Nanobody design against a RelE/StbE family toxin

The site on this bacterial type II toxin, an mRNA interferase of the RelE/StbE family, mixes aromatic and aliphatic side chains with charged ones. A binder must cover the greasy surface without stripping water from charges it cannot pair with. All structures and binding outcomes here are computed predictions, not measurements.

Target: MEFFPEAISDLKKVEKSVALRVLNKLKWISENFSEITPESLTGKLKGLFKLRVGNWRVIYSVDRKKKVIKIYMVAHRSKIYKF

Starting nanobody: EVQLQASGGGLVQAGGSLRLSCAASGRYSSLRARAWFRQAPGKEREFVTAIDGVNGTTSYTDSVKGRFTISRDNAKNTVYLEMNSLKPEDTAVYYCATSRRPFGSPSPSESSYAYWGQGTQVTVSS

Co-folded model of the target and the binder:
């Protein structure tokens, strides 16, 4: 897994229990990507995926050549499209 | 809310090289497209090059293709412009800018960029 600086900053601002749930789900996705149907984003975020963790959303992509997940941000569901 | 610092300008003879740096800070700055524009005396500011903050896709104006290279270092939140085979017509103040929103595509349109640095002078003598 590769984290953008913004994603690291976002994870530091949420409660530890939320951060751990996010990390555990991302680890599972990175190990099982072929077994899931990732949720695609639309509009200006086309080509990226979202992961739902309670009221939180993780924006990520998959680099198939490097076999790695890139994590861009973690945001509350109410703010994910308000950039 | 994004701050940009351009540096690395100077005086160089035609045929020479320079490397410009654009350090950024602020909210989501590494996810924004980053661009270089330039303005020669008495002329309008013009697009030079841009790089996508997410996938690294680049765009160049025709007059610099093959001579200039844009790149990024996400750990330092810094974008570089390597300028080779410099010509007197490259003389300008070079401005760094970021897109209005995160995940923006690189665009040659000045209106697509909301945050601007102070600029750094590049002077190419003949």
């Amino acid at each position: 897994m590769e984290f953008f600086p913004e994603a690291i900053s976002d994870l530091k601002k949420v409660e530890k229990s939320v951060a751990l749930r996010v990390l555990n789900k991302l680890k599972w996705i990175s190990e099982n990507f072929s077994e899931i149907t990732p949720e695609s984003l639309t509009g200006k975020l086309k080509g990226l995926f979202k992961l739902r963790v309670g009221n939180w959303r993780v924006i990520y992509s998959v680099d198939r050549k490097k076999k790695v997940i890139k994590i861009y941000m973690v945001a509350h569901r109410s703010k994910i499209y308000k950039f | 809310e994004v701050q940009l610092q351009a540096s690395g300008g100077g005086l160089v003879q035609a045929g020479g090289s320079l490397r410009l740096s654009c350090a950024a800070s602020g909210r989501y700055s590494s996810l924004r497209a980053r661009a270089w524009f330039r303005q020669a005396p008495g002329k309008e500011r013009e697009f030079v090059t841009a790089i996508d903050g997410v996938n690294g896709t680049t765009s160049y104006t025709d007059s610099v293709k093959g001579r200039f290279t844009i790149s990024r270092d996400n750990a330092k939140n810094t974008v570089y412009l390597e300028m080779n085979s410099l010509k007197p017509e490259d003389t300008a103040v070079y401005y760094c800018a970021t897109s209005r929103r995160p995940f923006g595509s690189p665009s040659p349109s000045e209106s697509s960029y909301a945050y601007w640095g102070q600029g750094t002078q590049v002077t190419v003598s003949s």

Numbering is sequential along each chain and follows no antibody scheme. Initially, the binder's CDR1 loop meets target Phe4 and Glu6, CDR2 meets Tyr72, and CDR3 lies across Leu45, Leu48, Met73 and Phe83. Changes are always in the binder, and each candidate is built on and compared with the incumbent, the best design so far.

Candidate 1. If serine 29 were changed to valine and serine 30 to asparagine, predicted binding would be greatly improved. Both CDR1 positions keep their hydrogen bonds to target Glu6, and the longer Asn30 also rests against Phe4 and Glu6. Binder Asn74, in the framework, gains target Pro5, while binder Leu31 leaves Glu6. Wider coverage with the polar bonds intact may explain the gain. Both changes carry forward.

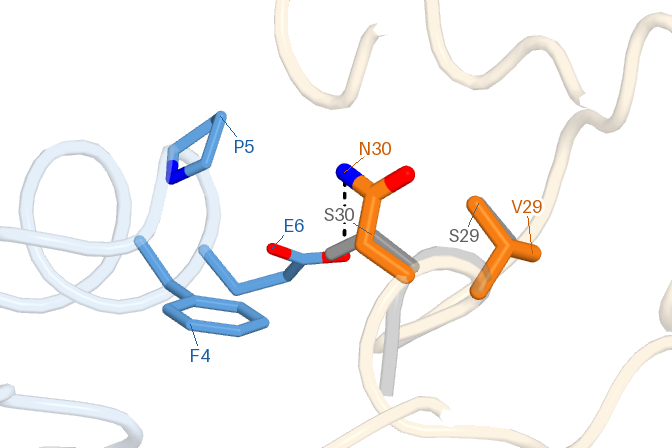
Serine 29 to valine and serine 30 to asparagine near target Phe4, Pro5 and Glu6, with old side chains gray, new ones orange and target residues blue. Dashes in these pictures mark polar contacts in a single prediction; the text counts only contacts that most of the models share.

Candidate 2. With tyrosine 28 to lysine and phenylalanine 103 to isoleucine, the modelled interaction loses much strength against the incumbent. No reliable pose emerges. Tyr28 in CDR1 had hydrogen-bonded to target Asp10 and lain against Glu6 and Met73, while Phe103 in CDR3 covered Leu45, Leu48, Ile59, Tyr72, Met73 and Phe83. Losing both rings plausibly leaves too little hydrophobic contact.

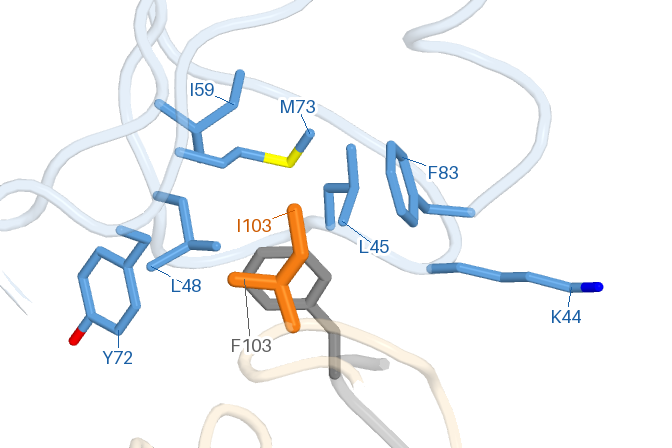
Phenylalanine 103 to isoleucine among target Leu45, Leu48, Ile59, Tyr72 and Met73.

Candidate 3. Changing valine 29 and asparagine 30 to serine, asparagine 55 to threonine and arginine 101 to lysine sharply reduces predicted affinity. The placement becomes uncertain. The serines undo the earlier gain, and lysine may not reproduce the hydrogen bond from Arg101 in CDR3 to the target's Phe83 backbone. Asn55 in CDR2 had no steady contact.

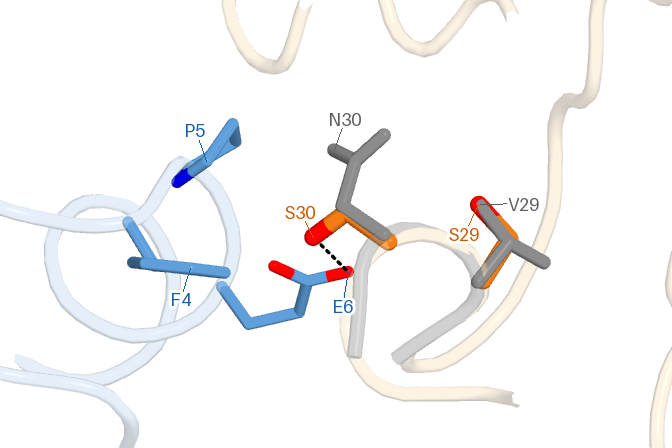
Valine 29 and asparagine 30 to serine beside target Phe4, Pro5 and Glu6.

Candidate 4. If alanine 33 and valine 54 became proline, and phenylalanine 103 tryptophan, binding would be expected to improve. Pro54 in CDR2 keeps valine's contact with target Tyr72 and adds a backbone hydrogen bond to it. Trp103 covers the same hydrophobic patch except Phe83, which binder Tyr28 now reaches. Pro33 in CDR1 makes no steady contact. Stiffer loops and a broader ring may both help, and all three changes enter the incumbent.

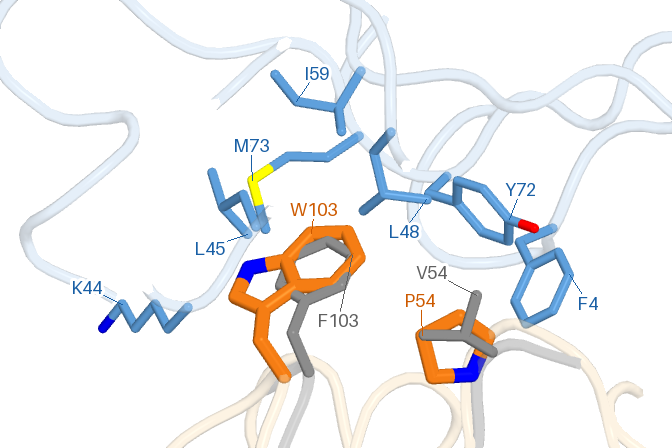
Valine 54 to proline and phenylalanine 103 to tryptophan with target Leu45, Leu48, Tyr72 and Met73.

Candidate 5. The variant with arginine 101 to glutamine, proline 102 to leucine and tryptophan 103 to valine is predicted to interact far more weakly. Val103 forms a backbone hydrogen bond with target Lys44 and touches Leu45, Lys46 and Leu48, but loses Ile59, Tyr72 and Met73. Gln101 only grazes Lys44, giving up arginine's contact with Phe83 and bond to the Lys82 backbone. Leu102 keeps Phe83 and adds Leu45, and binder Arg27 gains Phe83, but the new contacts apparently cannot compensate.

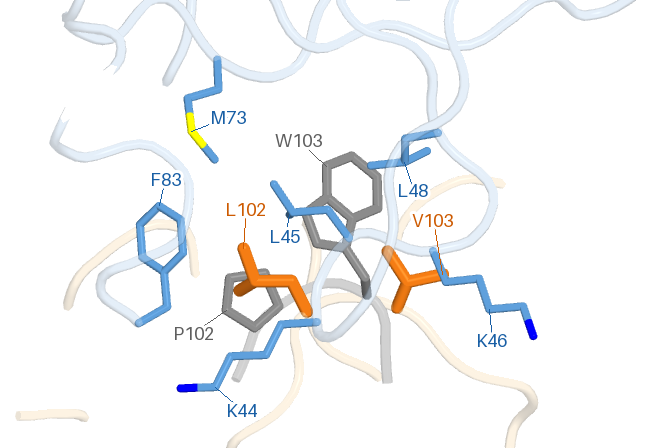
Proline 102 to leucine and tryptophan 103 to valine near target Lys44, Leu45 and Phe83, with the old binder laid onto the new pose.

Candidate 6. Changing tyrosine 28 to glycine, asparagine 30 to aspartate and leucine 31 to glutamine greatly lowers computed affinity. The binder finds no dependable position. Glycine removes the ring, aspartate brings negative charge toward target Glu6, and glutamine puts a polar group where leucine met Phe4 and Tyr72. Any of these could be responsible.

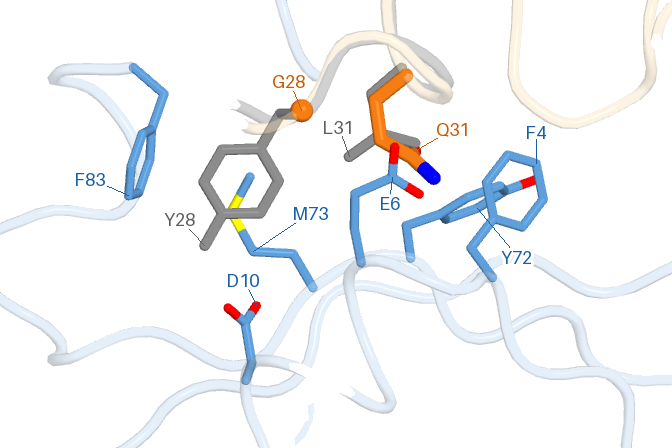
Tyrosine 28 to glycine and leucine 31 to glutamine near target Phe4, Glu6 and Tyr72, overlaid on the incumbent's pose.

Candidate 7. If asparagine 55 became threonine and serine 109 arginine, binding would probably be compromised in the model. Position 55 brushes target Lys70 either way, and position 109 in CDR3 has no steady partner, so the contacts do not explain the loss.

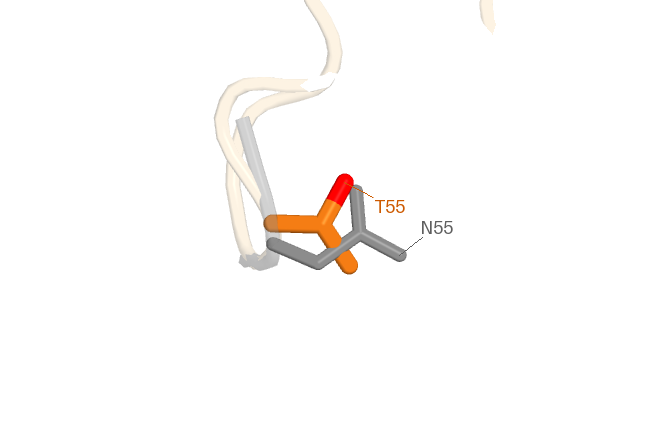
Asparagine 55 to threonine, with no target residue close enough to draw.

Candidate 8. With arginine 27 to proline, tyrosine 28 to threonine, glycine 53 to alanine and proline 102 to arginine, the predicted interaction loses much of its strength. The pose is unresolved. Binder Tyr28 and Pro102 had leaned on target Phe83, and short threonine and charged arginine seem poor replacements. Arg27 and Gly53 had only skimmed Phe83 and Phe4 respectively, though changing them could alter loop shape.

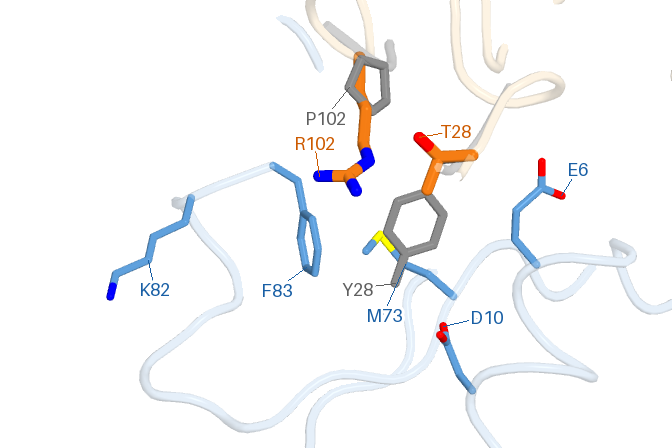
Tyrosine 28 to threonine and proline 102 to arginine near target Asp10, Met73 and Phe83.

Candidate 9. Changing asparagine 55 to threonine and serine 105 to proline reduces predicted affinity. Thr55 still just reaches target Lys70, and position 105 in CDR3 makes no lasting contact before or after. The cause is not evident at the interface.

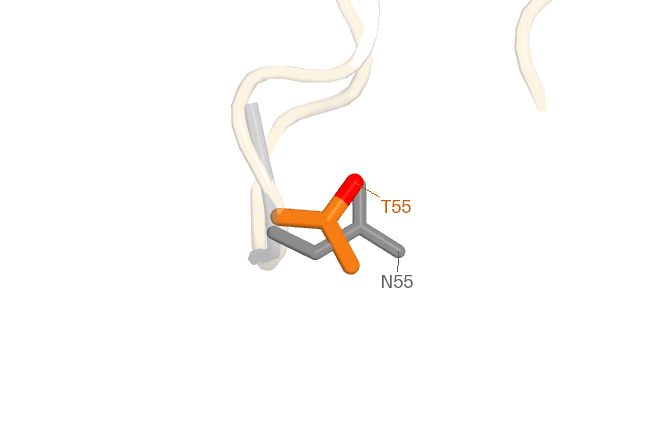
Asparagine 55 to threonine, with no target residue in drawing range.

Candidate 10. If tyrosine 28 became lysine and asparagine 30 aspartate, modelled binding would be severely compromised. No trustworthy pose remains. Lysine could in principle pair with target Asp10, but offers no ring to Met73 and Phe83. Aspartate matches asparagine in size, yet cannot donate a side-chain hydrogen bond and probably repels Glu6.

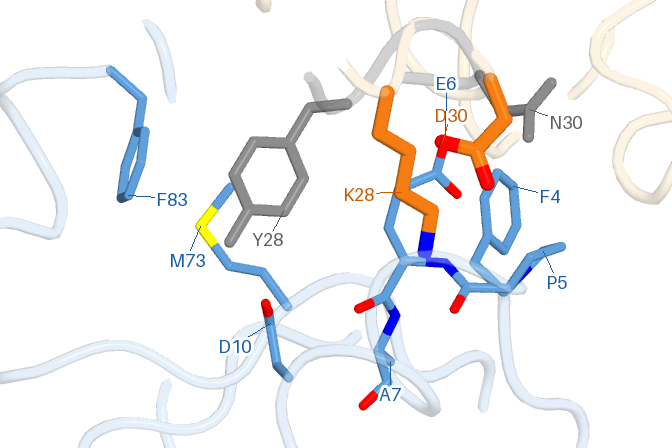
Tyrosine 28 to lysine and asparagine 30 to aspartate near target Glu6 and Asp10, overlaid on the incumbent's pose.

Candidate 11. The variant with tyrosine 28 to tryptophan, valine 29 to aspartate, leucine 31 to valine and glycine 53 to alanine falls far below the incumbent in computed strength. Its docking is uncertain. Tryptophan lacks tyrosine's hydroxyl for target Asp10, Asp29 adds negative charge near Glu6, and valine may fall short of Phe4 and Tyr72. The aromatic swap cannot be judged separately.

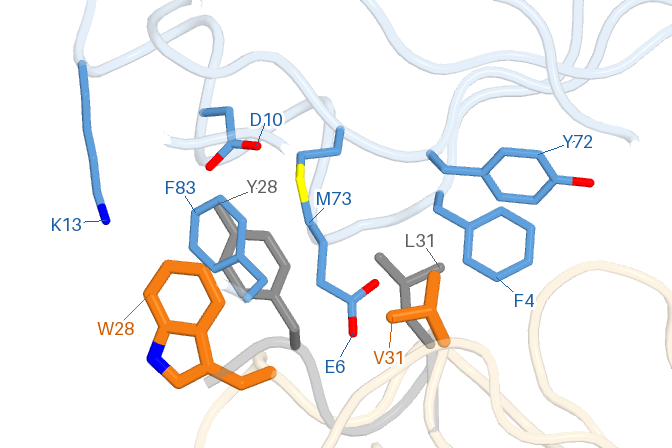
Tyrosine 28 to tryptophan and leucine 31 to valine near target Phe4, Asp10 and Tyr72, overlaid on the incumbent's pose.

Candidate 12. Changing arginine 27 to leucine, asparagine 55 to threonine, glycine 104 to alanine and serine 105 to proline enhances predicted affinity. The contacts offer no explanation: Leu27 in CDR1 grazes target Phe83, Thr55 grazes Lys70, and the CDR3 pair has no steady partner. Since Thr55 and Pro105 together lost in candidate 9, Leu27, Ala104 or both appear to tip the balance, perhaps through loop shape. All four changes carry forward.

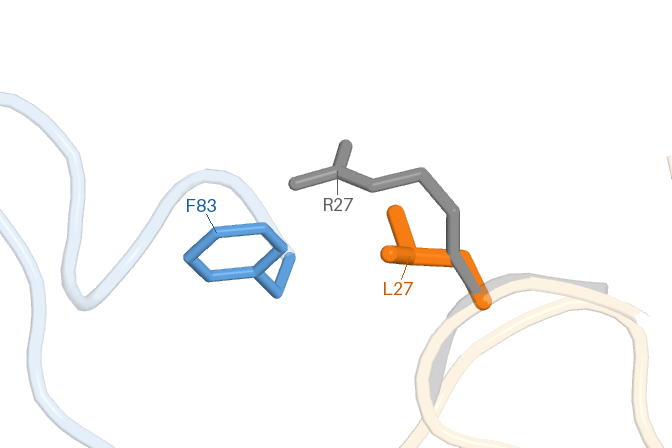
Arginine 27 to leucine beside target Phe83.

Candidate 13. If tyrosine 28 became glycine and glycine 53 glutamate, expected binding would be badly compromised. The complex has no well-defined arrangement. Tyrosine's ring and its bond to target Asp10 disappear, while glutamate may crowd a charge against Phe4.

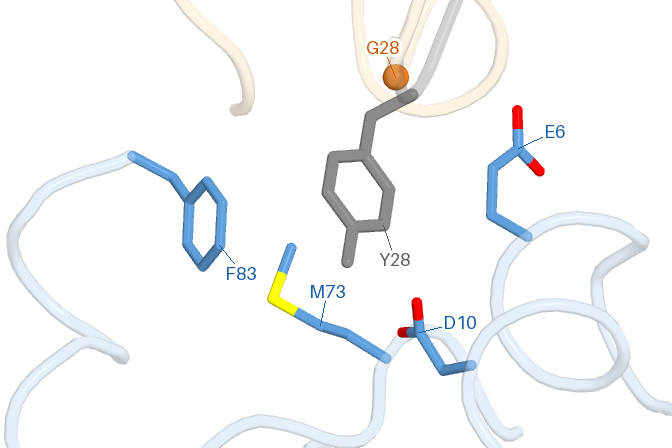
Tyrosine 28 to glycine near target Glu6, Asp10, Met73 and Phe83, overlaid on the incumbent's pose.

Candidate 14. With tyrosine 28 to isoleucine and leucine 31 to tyrosine, the modelled interaction weakens greatly. The binder cannot be placed reliably. Isoleucine has no side-chain donor for target Asp10, and tyrosine may be too bulky beside Phe4 and Tyr72, suggesting that hydrophobicity alone is insufficient.

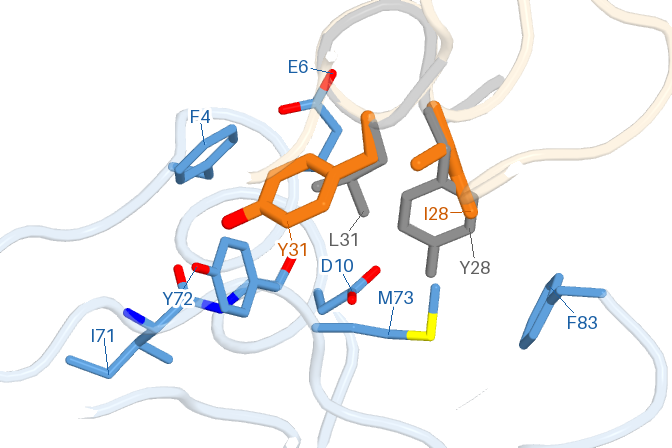
Tyrosine 28 to isoleucine and leucine 31 to tyrosine near target Phe4, Asp10 and Tyr72, overlaid on the incumbent's pose.

Candidate 15. Changing threonine 55 to glutamate and tryptophan 103 to aspartate steeply reduces predicted affinity. No convincing pose survives. Glutamate might suit target Lys70, but aspartate replaces the large ring with a small charge, probably costly to bury among Leu45, Leu48 and Ile59.

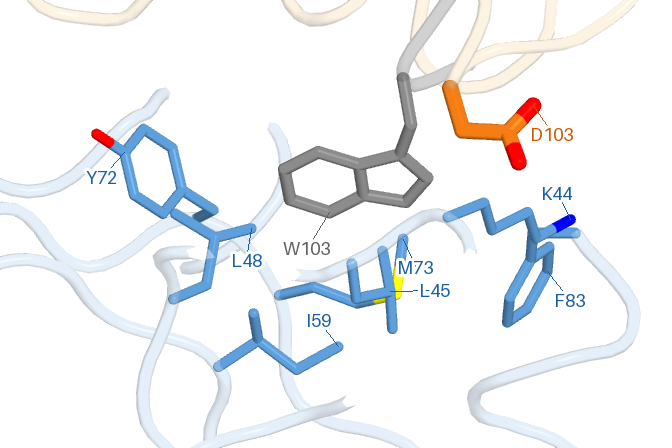
Tryptophan 103 to aspartate among target Leu45, Leu48, Ile59 and Tyr72, overlaid on the incumbent's pose.

Candidate 16. If asparagine 30 became serine, proline 54 valine and arginine 101 glutamate, predicted binding would suffer greatly. The pose is indeterminate. Two changes restore starting residues that lacked the present contact with target Phe4 and backbone bond to Tyr72. Glutamate would ease repulsion from Lys44, but cannot replace arginine as a donor to the Lys82 backbone.

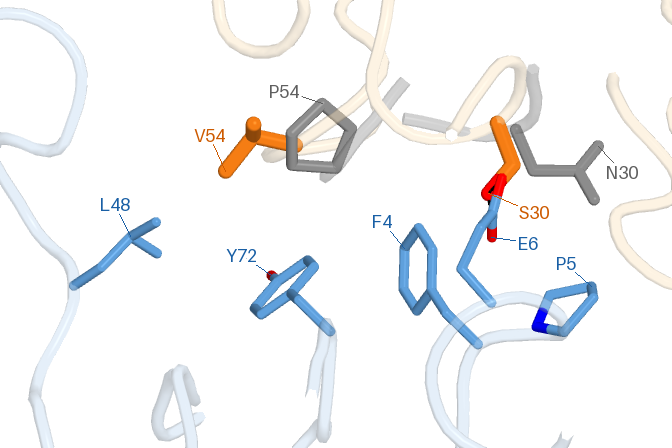
Asparagine 30 to serine and proline 54 to valine near target Phe4, Glu6 and Tyr72.

Candidate 17. The variant with leucine 31 to aspartate and glycine 53 to arginine loses much computed strength. It adopts no clear binding mode. Both changes bring charge toward target Phe4, and the first removes leucine's contact with Tyr72, suggesting that this aromatic surface prefers nonpolar neighbours.

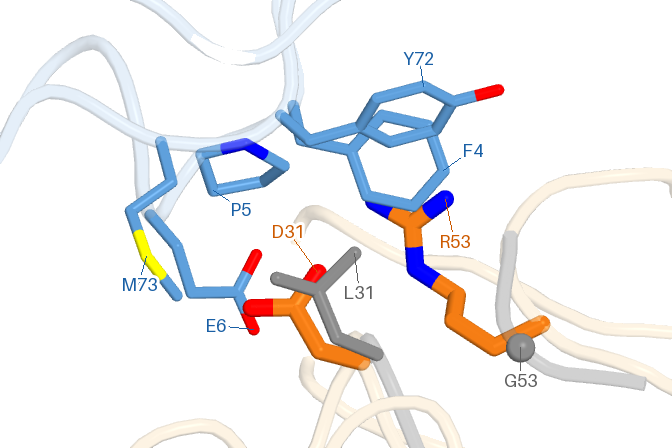
Leucine 31 to aspartate and glycine 53 to arginine near target Phe4 and Tyr72, overlaid on the incumbent's pose.

Candidate 18. Changing tyrosine 28 to histidine, valine 29 to proline, threonine 55 to aspartate and tryptophan 103 to isoleucine drastically lowers predicted affinity. The placement is again unreliable. Histidine and isoleucine offer less surface than the rings they replace, and proline lacks the backbone NH that probably bonds to target Glu6. Position 55 had only brushed Lys70.

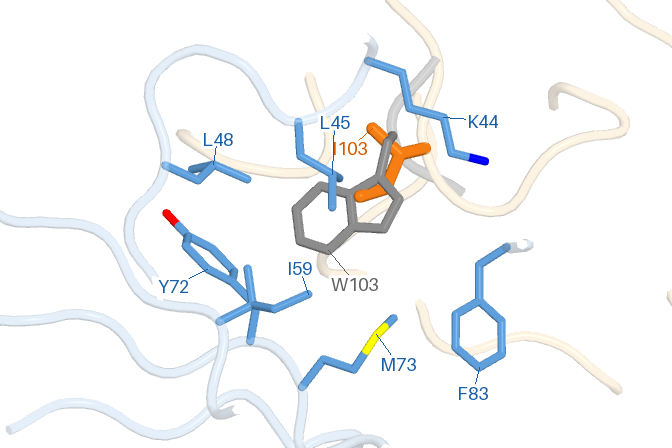
Tryptophan 103 to isoleucine among target Leu45, Leu48, Tyr72 and Met73, overlaid on the incumbent's pose.

The best design overall is candidate 12, which includes the changes from candidates 1 and 4. It is predicted to bind far better than the starting nanobody, with a confidently modelled interface.

Final nanobody: EVQLQASGGGLVQAGGSLRLSCAASGLYVNLRPRAWFRQAPGKEREFVTAIDGPTGTTSYTDSVKGRFTISRDNAKNTVYLEMNSLKPEDTAVYYCATSRRPWAPPSPSESSYAYWGQGTQVTVSS

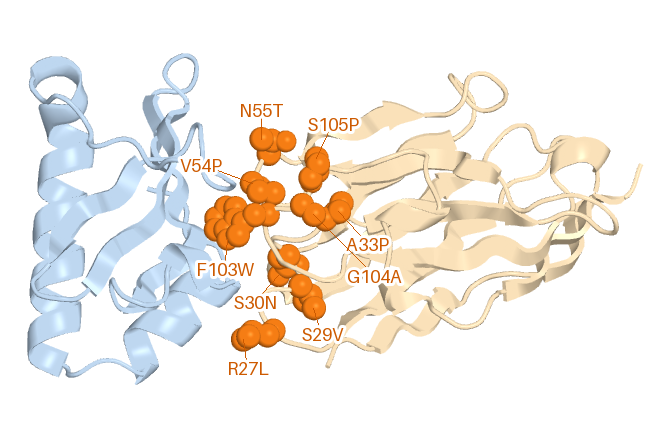
The final complex, with the target pale blue, the binder pale orange and side chains that differ from the start as orange spheres.

Because changes always came in groups, the needs of individual positions are inferred. The predictions favor a large aromatic, here tryptophan, at binder position 103 over target Leu45, Leu48, Ile59, Tyr72 and Met73. They favor tyrosine at 28, covering Met73 and Phe83 while hydrogen-bonding to Asp10. Target Glu6 is served by backbone bonds from binder Val29 and Asn30 and by the neutral asparagine side chain. Binder Leu31 and Pro54 supply modest nonpolar side chains against the Phe4 and Tyr72 surface, while Arg101 and Pro102 hold the target's tail at Lys82 and Phe83.

The predictions disfavor designs that give up the ring at 28 or 103, replace Arg101, enlarge Gly53, put acids near target Glu6 or push charge into the hydrophobic patches.